Designing a minibinder against Sm D2

The target is small nuclear ribonucleoprotein Sm D2 from Tenebrionidae.

Target sequence: MALTKPKSEMTAEELQMREEEEFNTGPLSVLTQSVKNNTQVLINCRNNKKLLGRVKAFDRHCNIVLENVKEMWTELPRPGKGKKKAKPVNKDRFISKMFLRGDAVIIVVRNPLATAS

Starting binder sequence: GPPPPREPFSLKMNKEQIIELFESEGLDTKKLKEKLKNFEGKIEFLFVNGSPSEPNKEETRKIIEAIRILFQ

All structures and binding effects described here are inferred by computation, not observed in experiments.

1. Q: How does the starting binder, the first incumbent, respond to the loop edits E40Y and K42Q together with F45R in strand 2? A: Predicted affinity falls sharply, and the variant cannot be placed reliably on the target. Binder E40 and K42 only graze the target, whereas F45 rests against the target's I107 and V109. A charged arginine plausibly suits that hydrophobic surface poorly, but its effect cannot be separated from those of the loop edits.

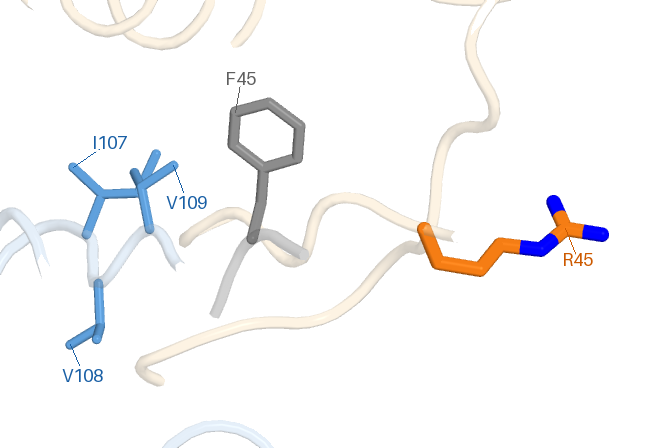
F45R is overlaid on the earlier pose near target I107, V108 and V109, with the old side chain gray, the new one orange and target residues blue. Throughout, dashed lines are the polar contacts of just the one model drawn; the text follows the consensus of the predictions, so the two can differ.

2. Q: What follows from S10N in strand 1, combined with F45L and F47Y in strand 2? A: These edits are expected to reduce affinity greatly. Binder N10 adds a hydrogen bond to the backbone of target P27, and Y47 keeps the contact with target I107. The smaller L45 retains target V109 but loses I107. Thinner hydrophobic coverage may contribute, although the contacts hardly explain so large a loss.

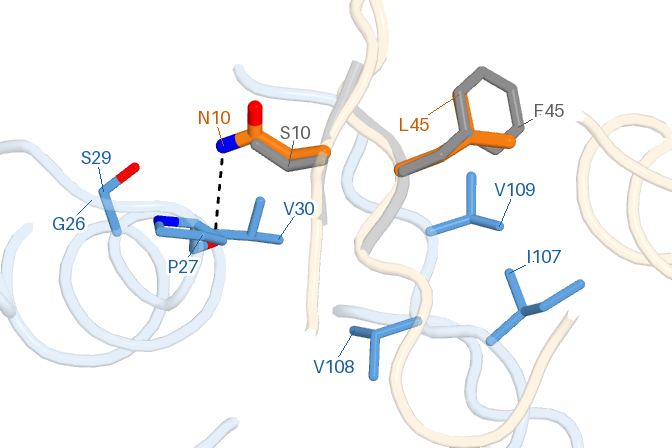
F45L and S10N are shown with target P27, S29, I107 and V109.

3. Q: What happens with L46F in strand 2, plus E65P and A66Y in helix 3? A: Predicted affinity drops steeply, and no dependable complex emerges. In the incumbent, L46 nestles among target P27, L28, V30, L31 and V108 and forms a backbone hydrogen bond with V108. Binder E65 makes a salt bridge with target K50, and A66 lies against target V109. The aromatic rings could crowd these sites, and proline could disrupt the helix.

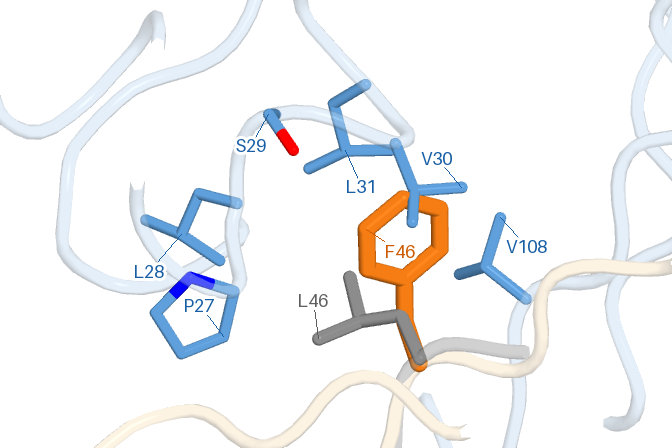
L46F is overlaid on the earlier pose among target P27, L28, V30, L31 and V108.

4. Q: How does the binder fare with S10Q in strand 1, F39I in a loop and K62D in helix 3? A: Predicted affinity rises, and this variant becomes the incumbent. Binder Q10 keeps its contact with target P27 and adds a hydrogen bond to S29. I39 meets target P112 as well as L113. D62 trades target I106 for I107 and gains a hydrogen bond with N44 involving the backbone. Together these changes seem to outweigh a lost backbone hydrogen bond between binder E44 and target R110, but no single edit can be credited.

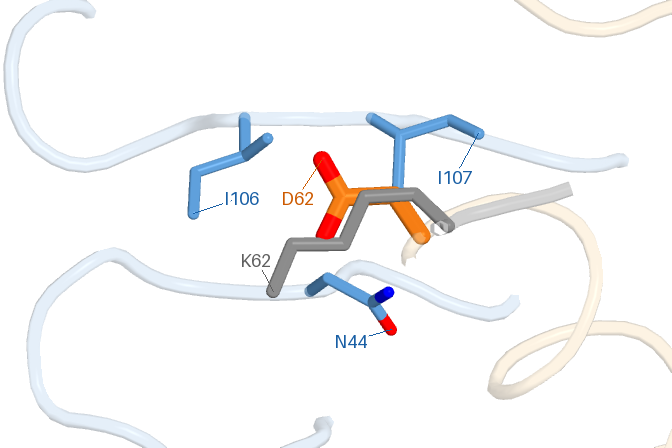
K62D is shown with target N44, I106 and I107.

5. Q: What is the effect of I39R in the loop, F47I in strand 2 and L70P in helix 3? A: The variant is expected to reduce affinity. Binder R39 forms a hydrogen bond to the backbone of target L113 but loses P112, while I47 still meets target I107. L70 lies against target L42, V109 and N111, whereas P70 only skims the surface. Losing that leucine's hydrophobic contacts, and perhaps distorting the helix, is a plausible but untested cause.

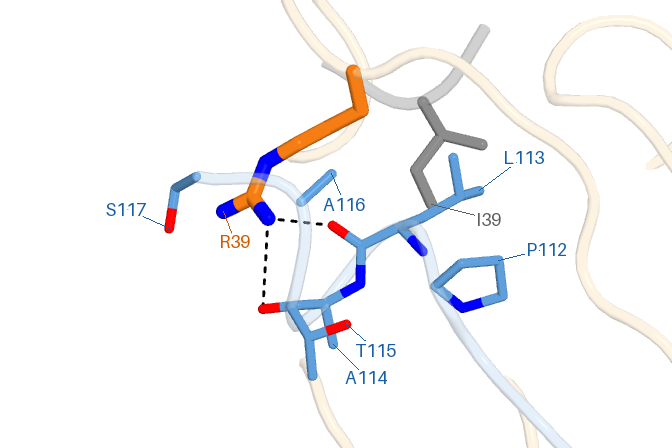
I39R is shown beside the target stretch from P112 to S117.

6. Q: What does P8F, in strand 1, do on its own? A: It is expected to enhance affinity and is carried forward. Binder P8 touches target L28 in the incumbent, while F8 spreads across P27, L28, H61 and C62. Nearby, binder R6 gains a hydrogen bond to the backbone of target H61 and contacts with G102 and D103. The ring probably covers surface that proline cannot reach. Predicted affinity rises even though binder D62 loses its contacts with target N44 and I107.

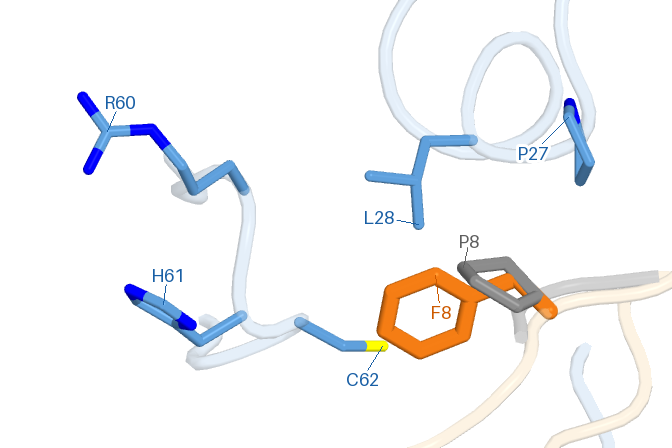
P8F is shown with target P27, L28, R60, H61 and C62.

7. Q: What comes of Q10W in strand 1, L46W in strand 2 and A66F in helix 3? A: Predicted affinity falls a long way, leaving the binding geometry uncertain. Tryptophan replaces both the glutamine that bonds to target S29 and the leucine seated between the target's P27–L31 segment and V108. Phenylalanine replaces an alanine that now touches target L42. Excess bulk is a reasonable suspect at any of these sites.

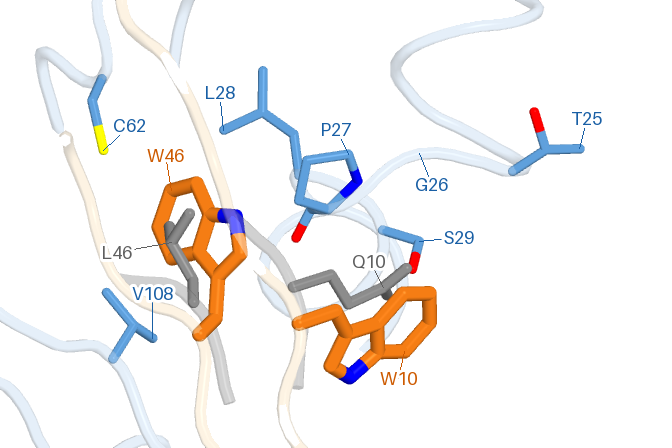
L46W and Q10W are shown with target P27, L28, S29, C62 and V108.

8. Q: How does F71Q, at the end of helix 3, affect the binder? A: Predicted affinity falls. Binder F71 leans on target N111 and P112, but Q71 makes no lasting contact, and the salt bridge from binder E65 to target K50 also disappears. An aromatic face suits a proline ring, so F71 probably helps hold this end of the helix against the target.

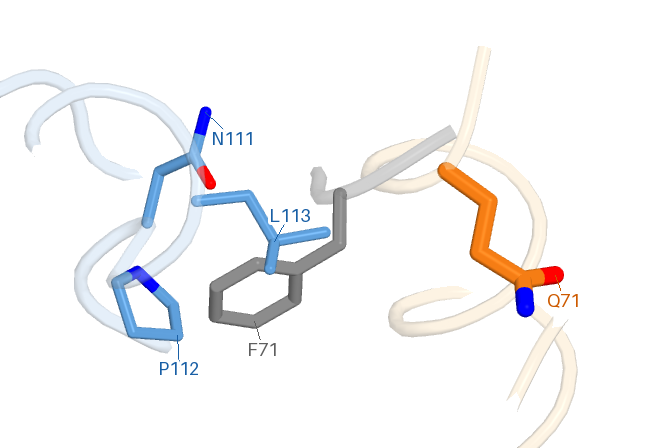
F71Q is shown with target N111, P112 and L113.

9. Q: What happens when F45Y adds a hydroxyl group in strand 2? A: The edit is expected to reduce affinity. Binder Y45 touches target I107 and V109 just as F45 does, so its contacts do not explain the loss. The hydroxyl may be costly in these nonpolar surroundings without a hydrogen-bonding partner.

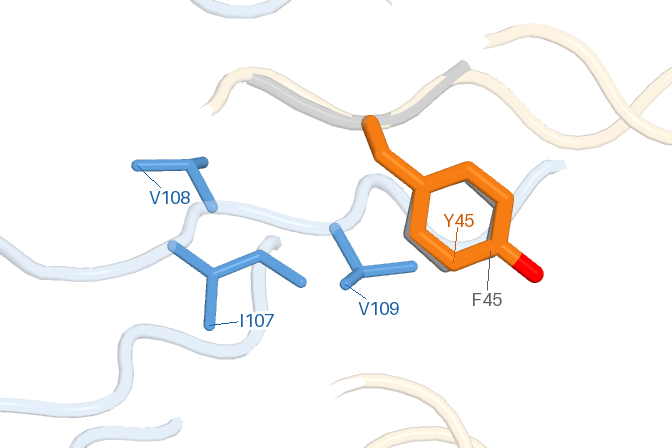
F45Y is shown with target I107, V108 and V109.

10. Q: What is the result of I63D in helix 3? A: A large fall in affinity is predicted. Both isoleucine and aspartate only brush target I107, so the cause is probably indirect. Binder F45 loses target I107, A66 loses L42 and I69 loses M72, although new contacts form elsewhere. I63 may support the binder's own hydrophobic core, where a charge would disturb the arrangement of helix and strand.

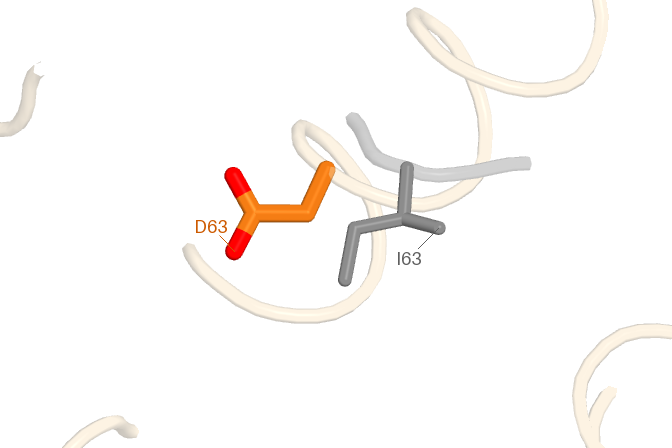
I63D is shown with the old binder overlaid on the new pose and no target residue near enough to draw.

11. Q: How do I43W, F45W and L46I, all in strand 2, change things? A: They are expected to reduce affinity severely, and the complex cannot be modelled with confidence. Binder I43 is marginal to the interface, but F45 covers target I107 and V109, and L46 sits between the target's P27–L31 segment and V108. All the replacements are hydrophobic, which suggests a problem of size or shape without identifying the edit responsible.

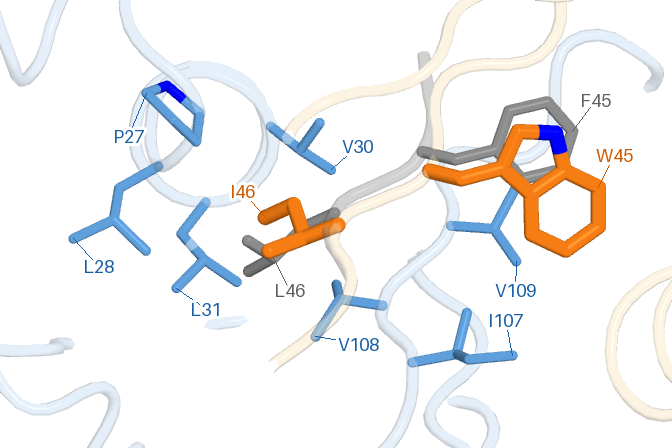
L46I and F45W are shown with target P27, L28, V30, L31, I107, V108 and V109.

12. Q: What does A66W do in helix 3? A: Predicted affinity plunges, with no trustworthy placement of the binder. The incumbent's A66 touches target L42, where the helix lies across the target's strands. Tryptophan's broad, rigid rings probably need more room than this site offers.

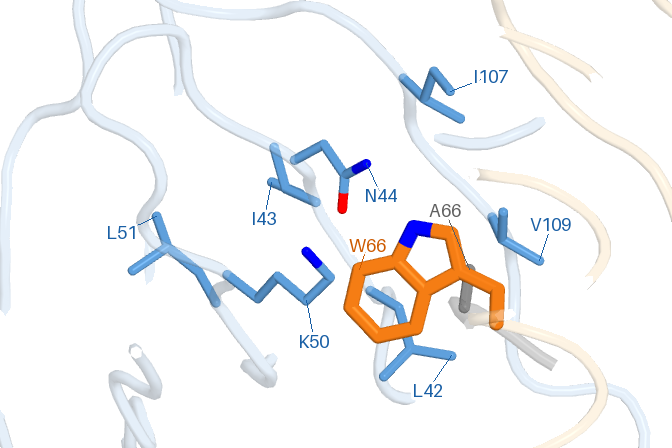
A66W is shown with target L42, N44, K50, I107 and V109.

13. Q: How does the loop edit N38V compare with the incumbent? A: Predicted affinity is essentially unchanged, so N38 stays. Binder V38 makes fuller contact with target L113 than asparagine does, while binder L70 loses target R110. Extra hydrophobic contact with this target loop appears to be worth little.

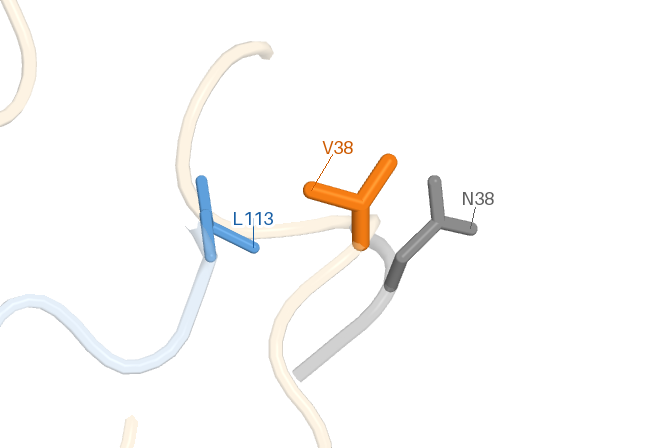
N38V is shown beside target L113.

14. Q: What follows from F47S in strand 2? A: Predicted affinity declines. Binder F47 rests on target I107, whereas S47 scarcely reaches I106 or I107, and binder F45 loses I107 too. Binder D62 regains target N44 and I107, apparently without compensating. A small polar side chain probably leaves this hydrophobic strand poorly covered.

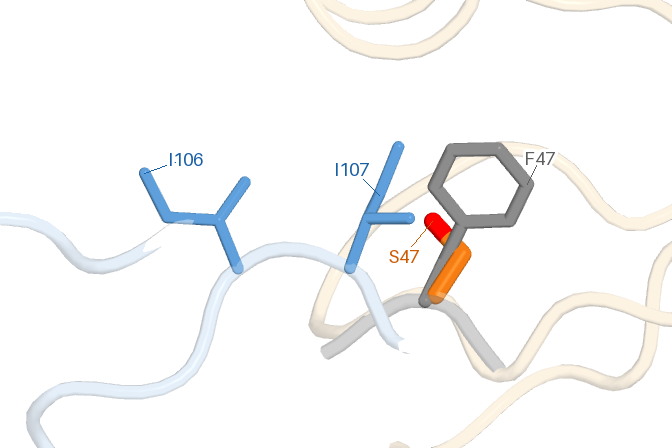
F47S is shown with target I106 and I107.

15. Q: What is the effect of K35F in helix 2? A: It is expected to reduce affinity. Binder K35 only grazes target L113, while F35 settles against P112 and L113. However, binder A66 and L70 both lose target L42, and L70 loses R110. The new peripheral contact may come at the expense of how helix 3 sits.

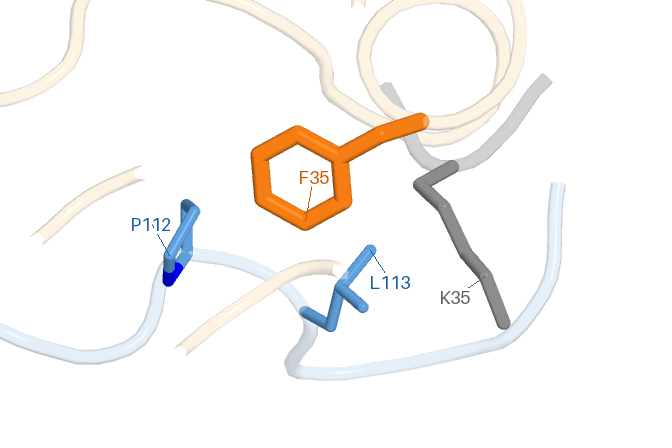
K35F is shown with target P112 and L113.

16. Q: How does the binder respond to A66L in helix 3? A: Predicted affinity rises, making this variant the incumbent. Where alanine touches only target L42, binder L66 reaches L42, N44, K50, I107 and V109. Binder D62 also regains target I107, although F45 loses it. Leucine seems large enough to fill the space over the target's strands, yet compact and flexible enough to fit where tryptophan probably cannot.

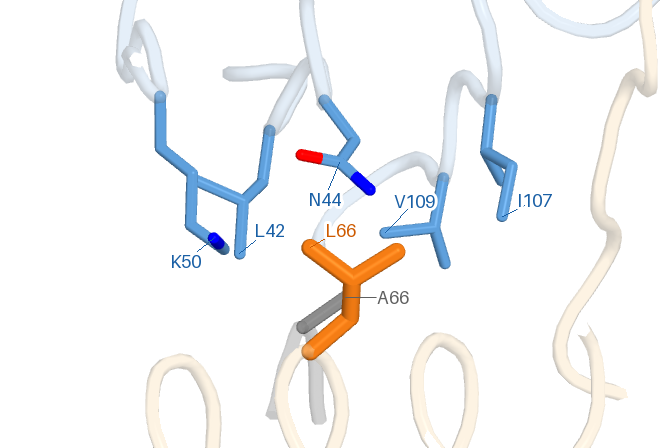
A66L is shown with target L42, N44, K50, I107 and V109.

17. Q: What happens when E65R reverses a charge in helix 3? A: Predicted affinity stays about level, and E65 is retained. The glutamate's salt bridge with target K50 disappears, and R65 finds no steady partner. The bridge may contribute little because water competes well for charged groups at a protein's surface.

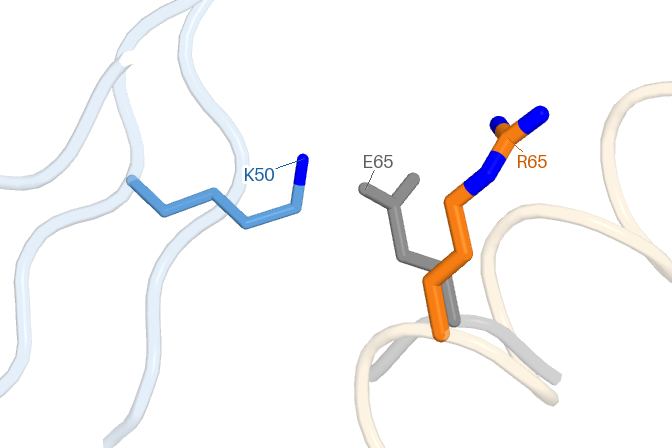
E65R is shown beside target K50.

18. Q: What does E65A do at the same position? A: No appreciable change in affinity is expected, and the incumbent stands. Binder A65 makes only glancing contact with target K50 and cannot form a salt bridge. Since acidic, basic and small neutral side chains fare alike, this pairing appears dispensable.

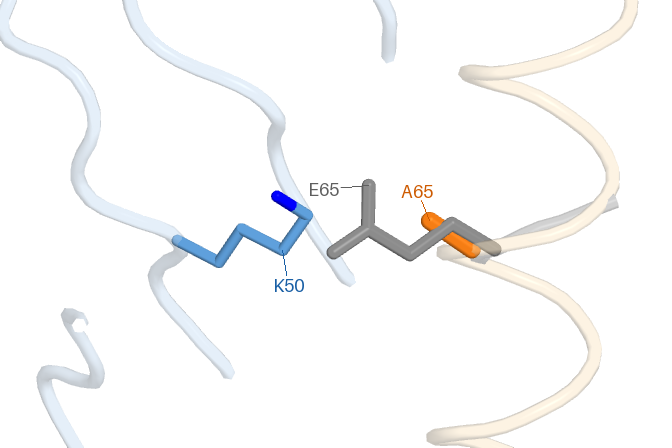
E65A is shown beside target K50.

19. Q: How does L66F, in helix 3, compare with the incumbent? A: Predicted affinity falls heavily. Binder F66 keeps the leucine's contacts with target L42, N44, K50, I107 and V109 and adds I43, so lost contact is not the explanation. Taken with A66W, the result suggests that a rigid aromatic ring strains a space that leucine fills comfortably.

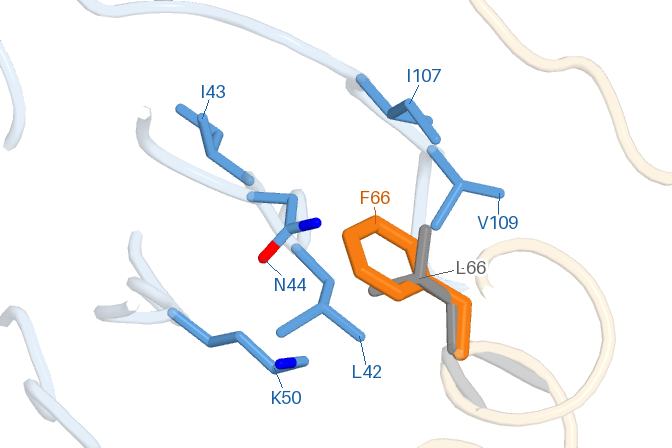
L66F is shown with target L42, I43, N44, K50, I107 and V109.

The best design overall is variant 16, which carries P8F, S10Q, F39I, K62D and A66L. Its interface is modelled with confidence, and its predicted affinity is far above that of the starting binder.

Final binder sequence: GPPPPREFFQLKMNKEQIIELFESEGLDTKKLKEKLKNIEGKIEFLFVNGSPSEPNKEETRDIIELIRILFQ

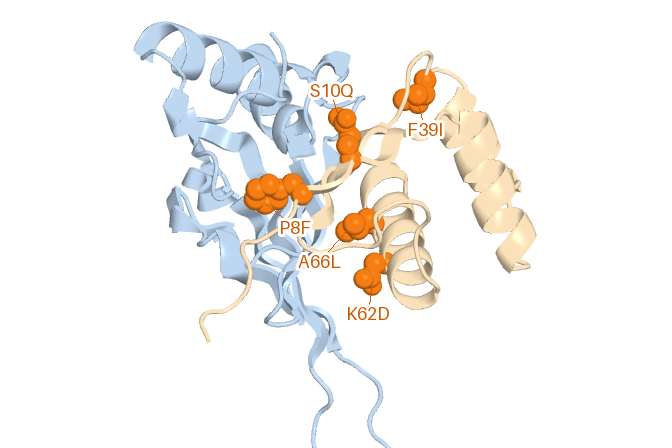
The final complex is shown with the target pale blue, the binder pale orange and the side chains that differ from the start as orange spheres.

For this target, the predictions favor a binder strand that pairs with the target's backbone at I106 and V108, through binder V48 and L46, flanked by well-fitted hydrophobic side chains. Phenylalanine is preferred at binder 45 and 47, facing target V109 and I107. Leucine at 46, against the target's P27–L31 segment, is the safest choice, though its replacements are only tested alongside other edits.

The clearest predicted gains come from phenylalanine at binder 8, over target P27, L28, H61 and C62, and leucine at binder 66, over target L42, I107 and V109. In helix 3, the models also favor keeping F71 against target P112 and I63 as probable internal support, while I69 and L70 cover target L42. Binder Q10, I39 and D62 are supported only as a group, and position 65 tolerates varied charge.

The predictions argue against aromatic rings at binder 66, the polar replacements tried at 45, 47, 63 and 71, and probably proline within helix 3. Added hydrophobic contact with target L113 from binder 35 or 38 brings no predicted benefit.